Researcher: The target is the MsrB domain of mouse mitochondrial methionine-R-sulfoxide reductase B3: QQELRKRLTPLQYHVTQEKGTESAFEGEYTHHKDPGIYKCVVCGTPLFKSETKFDSGSGWPAFHDVISSEAIEFTDDFSYGMHRVETSCSQCGAHLGHIFDDGPRPTGKRYCINSASLSFTPA

The starting antibody Fv, numbered sequentially along each chain, is: VH: EVQLVQSGAEVKKPGSSVKVSCKASGYDFIFHKMHWVRQAPGQGLEWIGEILPYYGRTNYNQKFKDRATLTVDKSTSTAYMELSSLRSEDTAVYYCARDHGLIDIPALLDIWGQGTLVTVSS VL: DIQMTQSPSSVSASVGDRVTITCKASQGISNLLAWYQQKPGKSPKLLIYAGNNRASGVPSRFSDSGSGTDFTLTISSLQPEDFATYFCQQAKTERVTFGGGTKVEIK

Predicted complex (target, then binder):
């Protein structure tokens, strides 16, 4: 993984490879609203359409739906005395964030995602 | 073991400045915001501000914006809070506190330093 | 900023008593609240956060309930080591605000 250390910023590596979390309100895409596709920063797999992005007020980018059901892998996370569900890229295993059940219609889901796990391709 | 160790007590005259240090150990310093909170004698907790060491980016309580300066030294994993133009009402215990940085919880202060008493008297 | 109103400011109680402390936010914060315990001469210690998640080493007699704007910390059976001051803190925004504190005293 030395090639990833050269290609990724220290923050991107920390988040995607070490399951770190970027600080609230610091992420490039937290308030980003351009139309396009959000992709895994490590492998380029499409993950979210801009149309599913919403303002959660949480300090992280939020999406109510994934671009396809097979793009993201879900793992139970019992750390910190909590039960959460981790989201990761299904192709390369990069950590993305967590999914919650408090999202808006139509899905009721909120994918709370680190900007450092994403790249963006404009429409 | 995660620890925050602060510099010792200080006695200052009105109009001077103080710089309190907070040395972190046991975690990856640059990826966690550091908060500063003070407590005047017999009073509650008052947030001064925060710094993210990775970017050096700061956010201040408006009350302190013109007098407080938060900095870090990444090489020593040390955070600093400087407060200038001191007044008697600045007499307080000053704490550093680590933001845990859990996703979906913007501000969670999970580890606190032992506190630094700053006394401002003529 | 989100204002946090904590009540009561103090409570006198005996060992074994059930103690409740309330905290109100000036606007909705979902479950993004933290509680801190501070013993005399010591720094605050994280107790409970983001719903009923107890920090490491915090006994099960401490619990949190509430959502939105109204929150309650409950100590189900007060122990001698629980006489302390308790603070709530909204954890929703980067601009941290605390409640005024509740001192739990021996009766």
């Amino acid at each position: 993984q030395q090639e990833l250390r050269k290609r990724l910023t220290p923050l991107q590596y920390h988040v995607t490879q070490e399951k770190g979390t970027e600080s609230a309100f610091e992420g490039e895409y937290t308030h980003h609203k351009d139309p396009g596709i959000y992709k895994c920063v490590v492998c380029g797999t499409p993950l979210f359409k801009s149309e599913t992005k919403f303002d959660s007020g949480s300090g992280w980018p939020a999406f109510h739906d994934v671009i396809s059901s097979e793009a993201i892998e879900f793992t139970d996370d019992f750390s910190y005395g909590m039960h959460r569900v981790e989201t990761s890229c299904s192709q390369c295993g990069a950590h993305l964030g967590h999914i919650f059940d408090d999202g808006p219609r139509p899905t009721g889901k909120r994918y709370c995602i680190n900007s450092a796990s994403l790249s963006f391709t404009p429409a | 073991e995660v620890q925050l160790v602060q510099s010792g007590a200080e006695v200052k005259k009105p109009g001077s400045s103080v710089k309190v240090s907070c040395k972190a150990s046991g975690y990856d310093f640059i990826f966690h915001k550091m908060h500063w909170v003070r407590q005047a004698p017999g009073q509650g907790l008052e947030w001064i501000g925060e710094i993210l060491p990775y970017y050096g980016r700061t956010n201040y309580n408006q009350k302190f914006k013109d007098r407080a300066t938060l900095t870090v030294d990444k090489s020593t994993s040390t955070a600093y809070m400087e407060l200038s133009s001191l007044r008697s009402e600045d007499t307080a215990v000053y704490y550093c506190a680590r933001d845990h940085g859990l996703i979906d919880i913007p501000a969670l202060l999970d580890i606190w330093g032992q506190g630094t008493l700053v006394t401002v008297s003529s | 900023d989100i204002q946090m109103t904590q009540s009561p400011s103090s409570v006198s109680a005996s060992v074994g008593d059930r103690v409740t402390i309330t905290c109100k936010a000036s606007q909705g914060i979902s479950n993004l609240l933290a509680w801190y315990q501070q013993k005399p001469g010591k720094s605050p210690k994280l107790l409970i956060y983001a719903g009923n998640n107890r920090a490491s080493g915090v006994p099960s007699r401490f619990s949190d309930s509430g959502s939105g704007t109204d929150f309650t910390l409950t100590i189900s059976s007060l122990q001698p080591e629980d006489f302390a001051t308790y603070f709530c803190q909204q954890a929703k925004t980067e601009r941290v605000t605390f409640g005024g504190g509740t001192k739990v005293e021996i009766k």

Modeller: Every structure and binding effect discussed here is a computed prediction, not a measurement.

Researcher: Tighter or looser binding after heavy-chain Leu52→Ser?

Modeller: Slightly tighter, by prediction, so it becomes the incumbent, the design that subsequent mutations build on. In CDR-H2, leucine rests against target Ser23 and Glu26, whereas serine hydrogen-bonds to Glu26. A small hydroxyl probably suits this polar spot better than a hydrocarbon, although heavy-chain Lys33 and Arg57 lose their salt bridges to that glutamate.

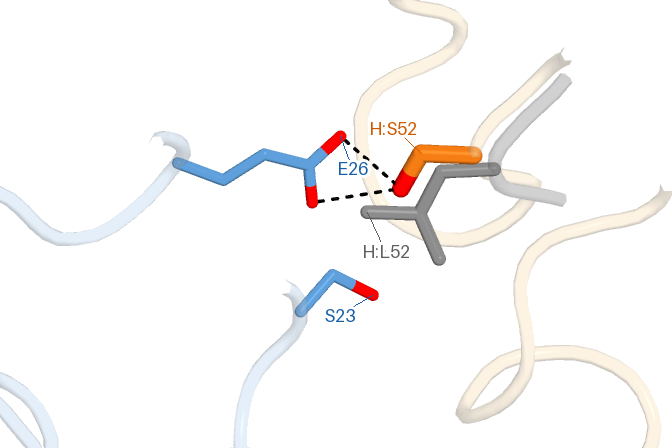
Heavy-chain Leu52→Ser, with the old side chain gray, the new one orange, and target Ser23 and Glu26 blue. Here and below, any dashes link polar atoms that lie close in one sampled model; only those that persist from model to model count as bonds in the text.

Researcher: Should I prioritize light-chain Ser30→Gly when choosing which binders to make?

Modeller: No particular reason; predicted binding is about the same, and the incumbent stays. Neither residue at this CDR-L1 position keeps a steady contact with the target, which may be why the hydroxyl is dispensable.

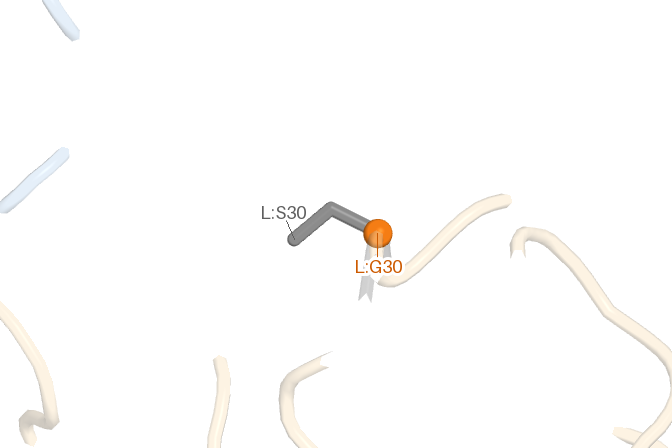
Light-chain Ser30→Gly, with no target residue near enough to draw.

Researcher: Do heavy-chain Leu102→His and Asp110→Ala make this a better binder?

Modeller: No, a worse one in the predictions. In CDR-H3, histidine keeps leucine's contact with target Tyr80 and adds a hydrogen bond to it, while its backbone bonds to target Arg84. Heavy-chain position 110 has no steady contact either way. Heavy-chain Ile103 loses target Thr21, so the loop may sit less well despite the added bonds.

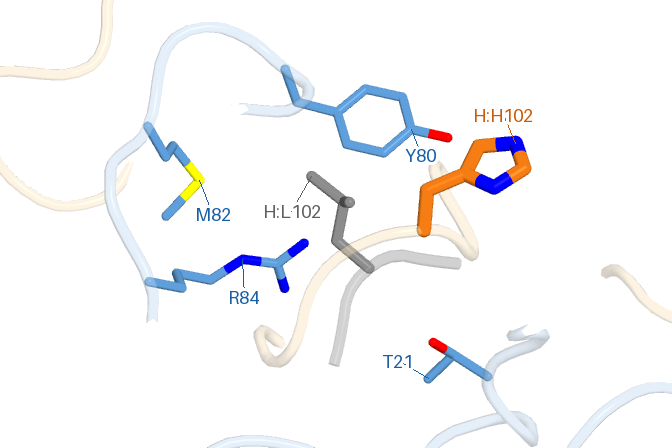
Heavy-chain Leu102→His beside target Thr21, Tyr80, Met82 and Arg84.

Researcher: Would heavy-chain Tyr54→Arg and Arg57→His with light-chain Asn53→Phe give a stronger or weaker candidate?

Modeller: Far weaker, the predictions suggest. In the incumbent, the tyrosine holds target Leu11, the arginine meets target Phe25 and Glu26, and the asparagine lies against target Met82. The variant cannot be placed reliably on the target, so there are no new contacts to interpret.

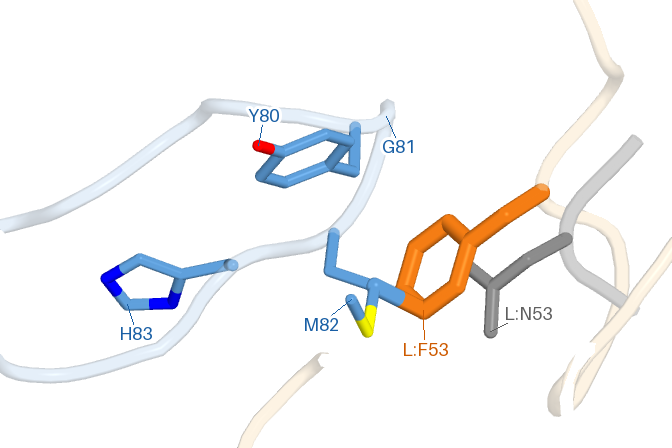
Light-chain Asn53→Phe near target Tyr80, Gly81, Met82 and His83.

Researcher: How do heavy-chain Leu102→Ile and Asp110→Ala with light-chain Gly51→Thr alter the interaction?

Modeller: The modelled interaction is slightly enhanced, and all three join the incumbent. Isoleucine leans on target Tyr80 as leucine does, and the other two positions make no steady contact. Heavy-chain Arg57 trades a hydrogen bond to the target's Phe25 backbone for a salt bridge with Glu26. The contacts do not reveal which mutation helps.

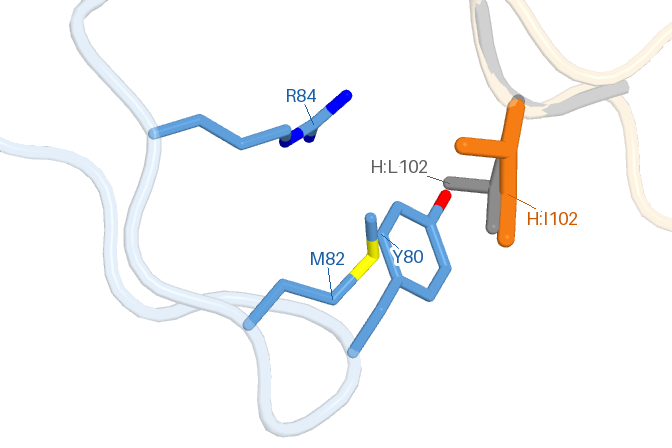
Heavy-chain Leu102→Ile beside target Tyr80, Met82 and Arg84.

Researcher: Are heavy-chain Ile102→Val and Pro106→Phe bad news for binding?

Modeller: Yes, very bad news for predicted binding. Valine still reaches target Tyr80. The CDR-H3 proline nestles against target Ala24, Phe25 and Trp60, while phenylalanine exchanges Trp60 for Ser58. The larger ring may fit poorly, or the loop may need proline's rigidity, though valine could share the blame.

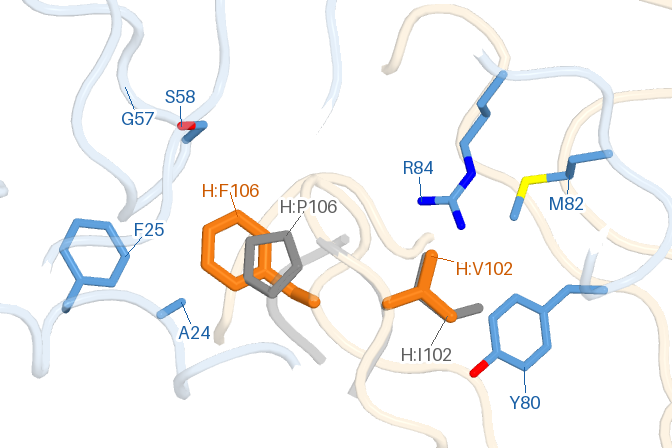
Heavy-chain Pro106→Phe and Ile102→Val with target Ala24, Phe25, Ser58 and Tyr80.

Researcher: Tighter or looser after heavy-chain Gly101→Asn and Ala107→Ser?

Modeller: Tighter, as computed, and both CDR-H3 mutations are carried forward. Glycine only grazes target Thr21, whereas asparagine hydrogen-bonds to that residue's backbone and to target Ser23. Heavy-chain position 107 has no steady contact before or after. An amide reaching two polar partners is the likelier explanation, but this trial does not separate the mutations.

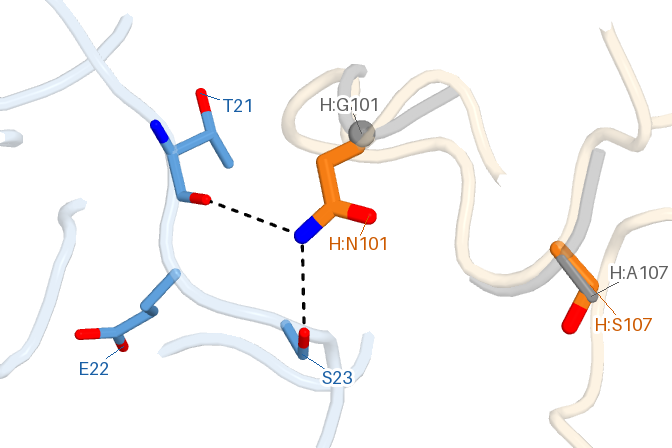
Heavy-chain Gly101→Asn and Ala107→Ser with target Thr21, Glu22 and Ser23.

Researcher: Should I prioritize heavy-chain Tyr54→Glu with Asp104→Ser?

Modeller: No, deprioritize the pair; predicted binding falls. Glutamate gives up tyrosine's packing on target Leu11 and the hydrogen bond to its backbone. Serine, in CDR-H3, stays against target Phe100 but replaces the salt bridge to target Arg110 with a hydrogen bond. Either loss could matter.

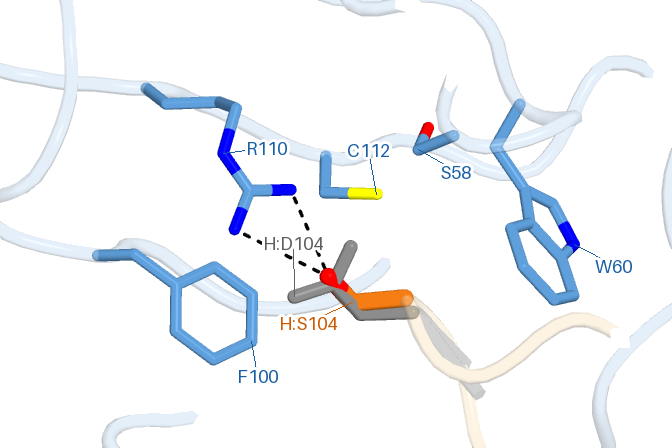
Heavy-chain Asp104→Ser among target Trp60, Phe100 and Arg110.

Researcher: Do heavy-chain Tyr55→Arg and His100→Trp make a better binder?

Modeller: No, it is predicted to be much the same, so the incumbent stands. Tyrosine's packing on target Leu11 and Glu26 gives way to an arginine hydrogen bond with the Glu26 backbone, perhaps an even exchange. Tryptophan lies against target Tyr80, as histidine does.

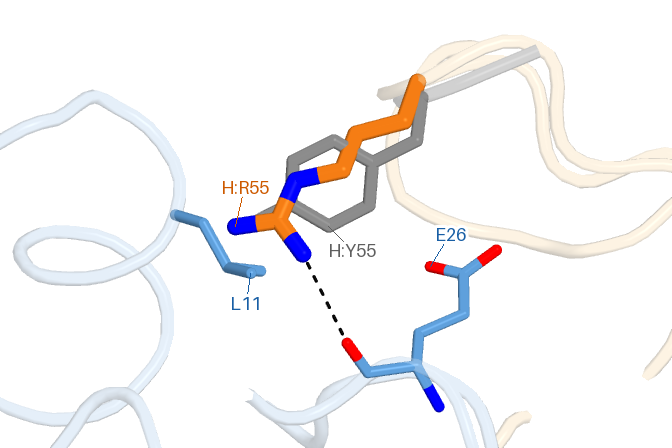
Heavy-chain Tyr55→Arg beside target Leu11 and Glu26.

Researcher: Would heavy-chain Asp104→Val be a stronger or weaker candidate?

Modeller: Far weaker, by prediction. Valine touches target Ser58, Trp60 and Cys112 as well as Phe100, but cannot form the salt bridge with target Arg110. Neighbouring heavy-chain Ile103 also loses target Thr21 and Ile113. This lone mutation suggests that extra nonpolar contact cannot replace the charge pairing.

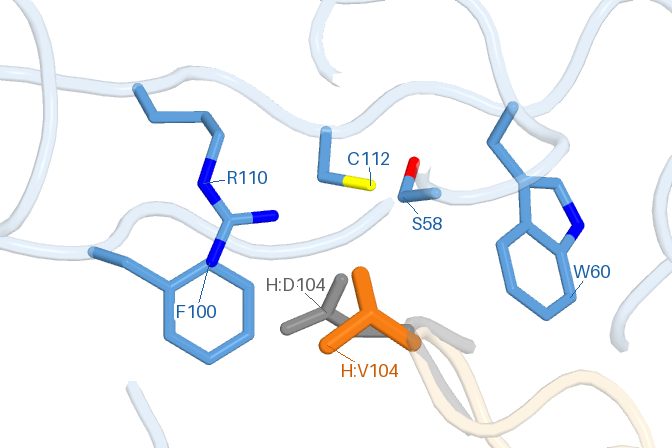
Heavy-chain Asp104→Val among target Ser58, Trp60, Phe100, Arg110 and Cys112.

Researcher: How do heavy-chain Phe31→Asp and Ile103→Ser alter the interaction?

Modeller: The computed interaction is greatly diminished. The CDR-H1 phenylalanine covers target Pro10, Leu11 and His14, and the CDR-H3 isoleucine sits among target Thr21, Trp60, His98, Cys112 and Ile113. No trustworthy bound arrangement emerges for the variant, plausibly because two hydrophobic anchors become small and polar at once.

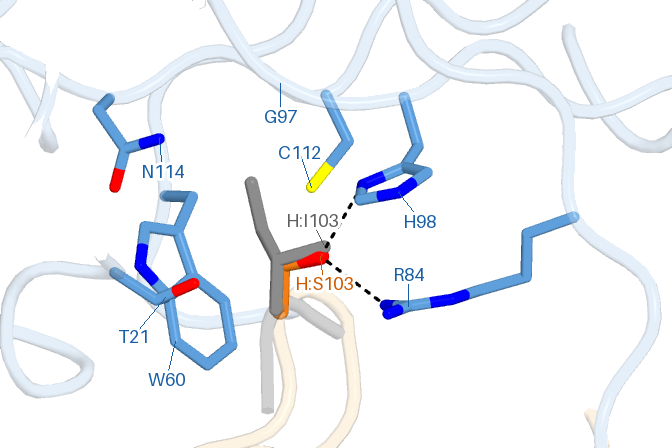
Heavy-chain Ile103→Ser among target Thr21, Trp60, His98 and Cys112.

Researcher: Are heavy-chain Phe31→Ser and Pro106→Asp bad news?

Modeller: Yes, expected binding is far worse, and where the variant sits is uncertain. Serine removes the ring covering the target helix at Leu11, and aspartate introduces a charge where proline meets target Phe25 and Trp60. Both probably sacrifice nonpolar packing.

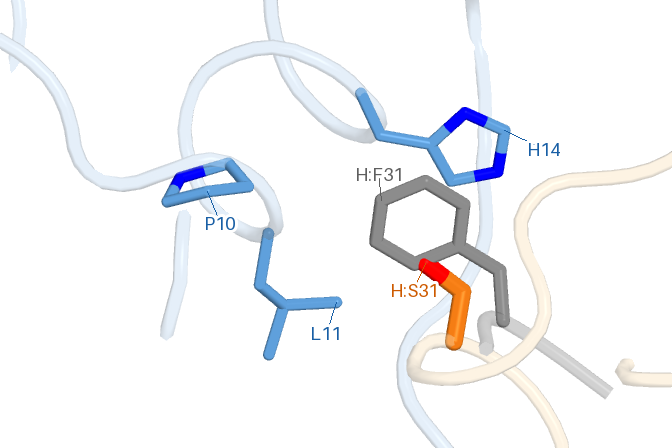
Heavy-chain Phe31→Ser beside target Pro10, Leu11 and His14.

Researcher: Tighter or looser after heavy-chain Tyr55→Asn, Arg57→Lys and Asn101→Ser?

Modeller: Much looser, as modelled. All three replacements are shorter and only brush the target. Tyrosine's packing on target Leu11 and Glu26 goes, as do arginine's on Phe25 and Glu26 and asparagine's hydrogen bonds to Thr21 and Ser23. Reach seems to matter, though the cost cannot be divided among them.

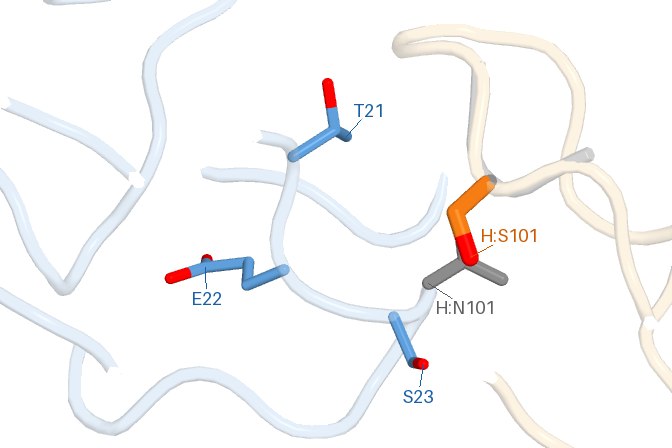
Heavy-chain Asn101→Ser beside target Thr21, Glu22 and Ser23.

Researcher: Should I prioritize heavy-chain Ser52→Gln?

Modeller: No, predicted binding falls. Glutamine presses against target Ser23 and Glu26 and hydrogen-bonds to Ser23, but serine's bond to Glu26 disappears, along with the bond from heavy-chain Asn101 to Ser23. The longer side chain may compete with that asparagine, so small size appears to count as well as polarity.

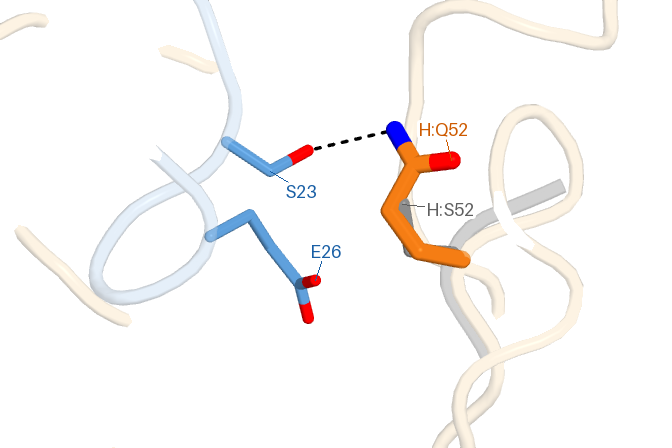
Heavy-chain Ser52→Gln beside target Ser23 and Glu26.

Researcher: Does heavy-chain Pro106→Asp with light-chain Tyr49→Ile and Glu94→Phe make a better binder?

Modeller: No, a worse one, by prediction. Aspartate scarcely reaches target Ala24 and Phe25 and loses Trp60. Isoleucine forfeits the framework tyrosine's hydrogen bond to the target's Tyr80 backbone and its packing on Met82. In CDR-L3, phenylalanine meets target Phe25 as glutamate does, making the first two mutations likelier causes.

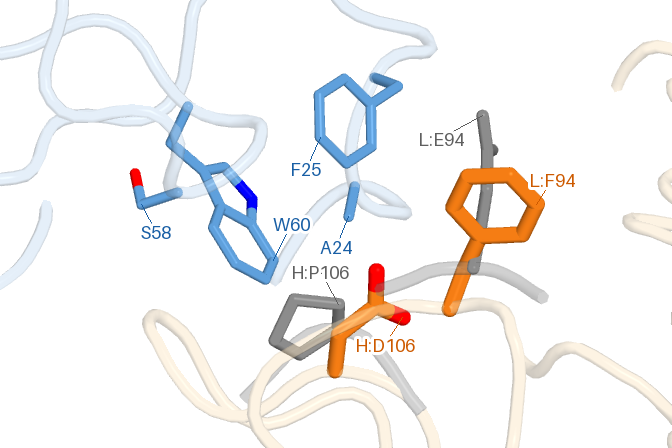
Heavy-chain Pro106→Asp and light-chain Glu94→Phe with target Ala24, Phe25, Ser58 and Trp60.

Researcher: Would heavy-chain Ile102→Pro be a stronger or weaker candidate?

Modeller: Far weaker in the predictions. Proline keeps target Tyr80 and adds Met82, so its own contacts do not explain the drop. It may distort CDR-H3 by restricting the backbone: adjacent heavy-chain Asn101 loses its bond to target Thr21. That bond also vanishes harmlessly in an earlier trial, however, so the cause remains uncertain.

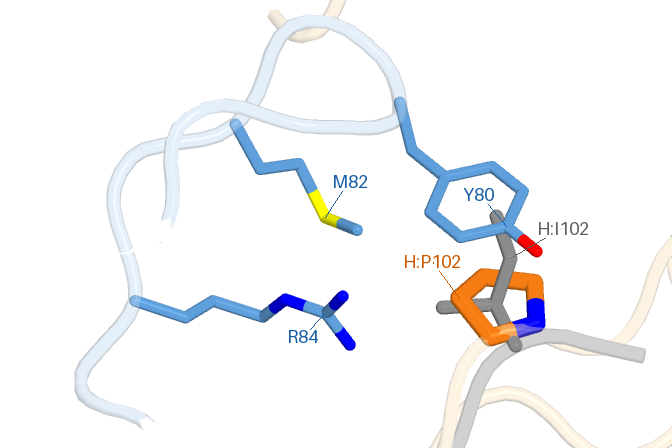
Heavy-chain Ile102→Pro beside target Tyr80, Met82 and Arg84.

Researcher: How do heavy-chain Tyr54→Trp and Pro106→Ser alter the interaction?

Modeller: The predicted interaction is sharply diminished. Tryptophan spreads across target Thr9, Pro10 and Leu11 but lacks tyrosine's hydrogen bond to the Leu11 backbone. Serine merely skims target Ala24, Phe25 and Trp60, where proline sits snugly. Either change could be responsible.

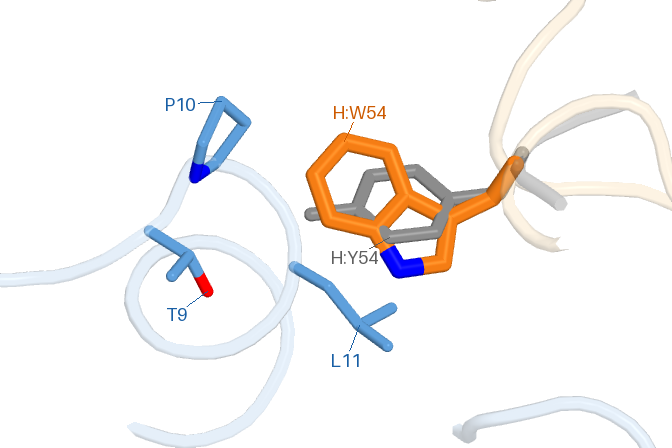
Heavy-chain Tyr54→Trp beside target Thr9, Pro10 and Leu11.

Researcher: Are heavy-chain His100→Ile and light-chain Tyr49→Trp bad news?

Modeller: Neither good nor bad for computed binding, so the incumbent remains. Isoleucine preserves histidine's contact with target Tyr80. Tryptophan only brushes target Tyr80 and Met82, losing tyrosine's hydrogen bond, while heavy-chain Ile102 picks up Met82 and may compensate.

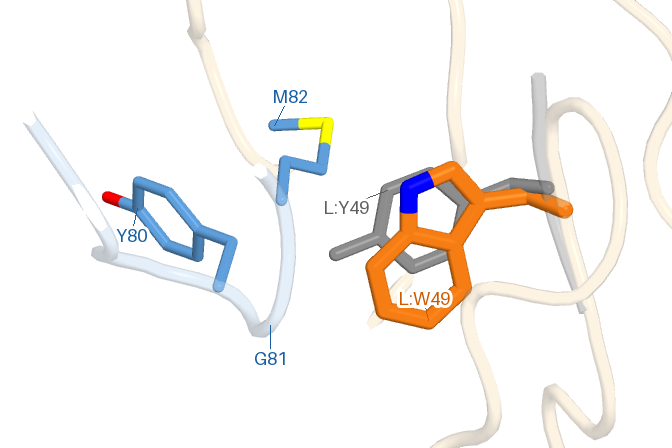
Light-chain Tyr49→Trp near target Tyr80, Gly81 and Met82.

Researcher: Tighter or looser after heavy-chain Phe31→Leu?

Modeller: Far looser, by prediction. Leucine retains target Leu11 and His14 but misses Pro10. Heavy-chain Tyr54 also loses its hydrogen bond to target Leu11, and heavy-chain Tyr55 its packing there. Hydrophobicity alone seems insufficient; the broad ring may both cover the helix and position its neighbours.

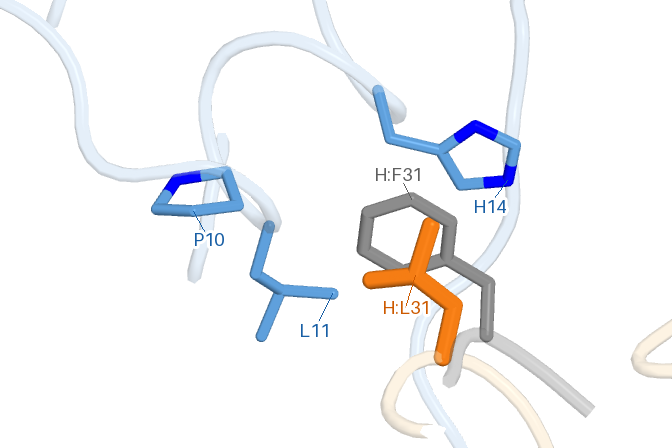
Heavy-chain Phe31→Leu beside target Pro10, Leu11 and His14.

Researcher: Which design is best overall?

Modeller: The incumbent carrying heavy-chain Leu52→Ser, Gly101→Asn, Leu102→Ile, Ala107→Ser and Asp110→Ala, plus light-chain Gly51→Thr. It is predicted to bind far better than the start, with a confidently modelled interface. Its sequence is: VH: EVQLVQSGAEVKKPGSSVKVSCKASGYDFIFHKMHWVRQAPGQGLEWIGEISPYYGRTNYNQKFKDRATLTVDKSTSTAYMELSSLRSEDTAVYYCARDHNIIDIPSLLAIWGQGTLVTVSS VL: DIQMTQSPSSVSASVGDRVTITCKASQGISNLLAWYQQKPGKSPKLLIYATNNRASGVPSRFSDSGSGTDFTLTISSLQPEDFATYFCQQAKTERVTFGGGTKVEIK

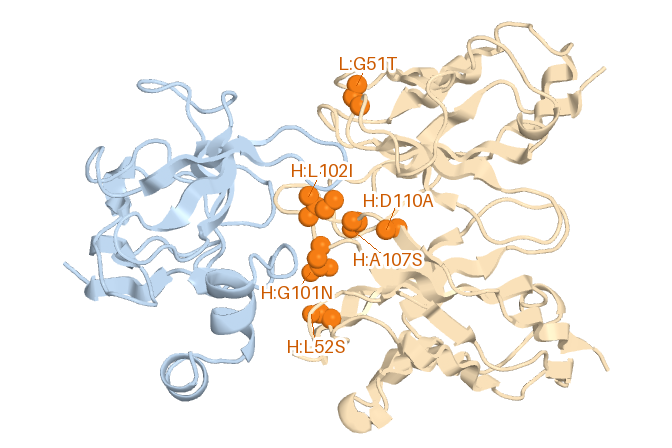
The final complex, with the target pale blue, the binder pale orange and side chains that differ from the start as orange spheres.

Researcher: What does this target want from a binder?

Modeller: The predictions favor an interface carried mostly by the heavy chain. Single mutations there support an aromatic Phe31 on the target's Pro10, Leu11 and His14, an acidic Asp104 opposite target Arg110, and a small polar Ser52 beside target Glu26. Combined mutations point, less certainly, to heavy-chain Asn101 bonding to target Thr21 and Ser23, hydrophobic Ile103 and compact Pro106 against target Trp60, and Tyr54 on target Leu11.

The area around target Tyr80 looks more tolerant, accepting tryptophan or isoleucine at heavy-chain 100 and leucine or isoleucine at 102. On the heavy chain, the predictions argue against proline at 102, a longer side chain at 52, a smaller one at 31 and removing the charge at 104, and every variant that replaces Pro106 fares worse. They favor keeping these anchors and adding well-placed hydrogen bonds over simply touching more of the target.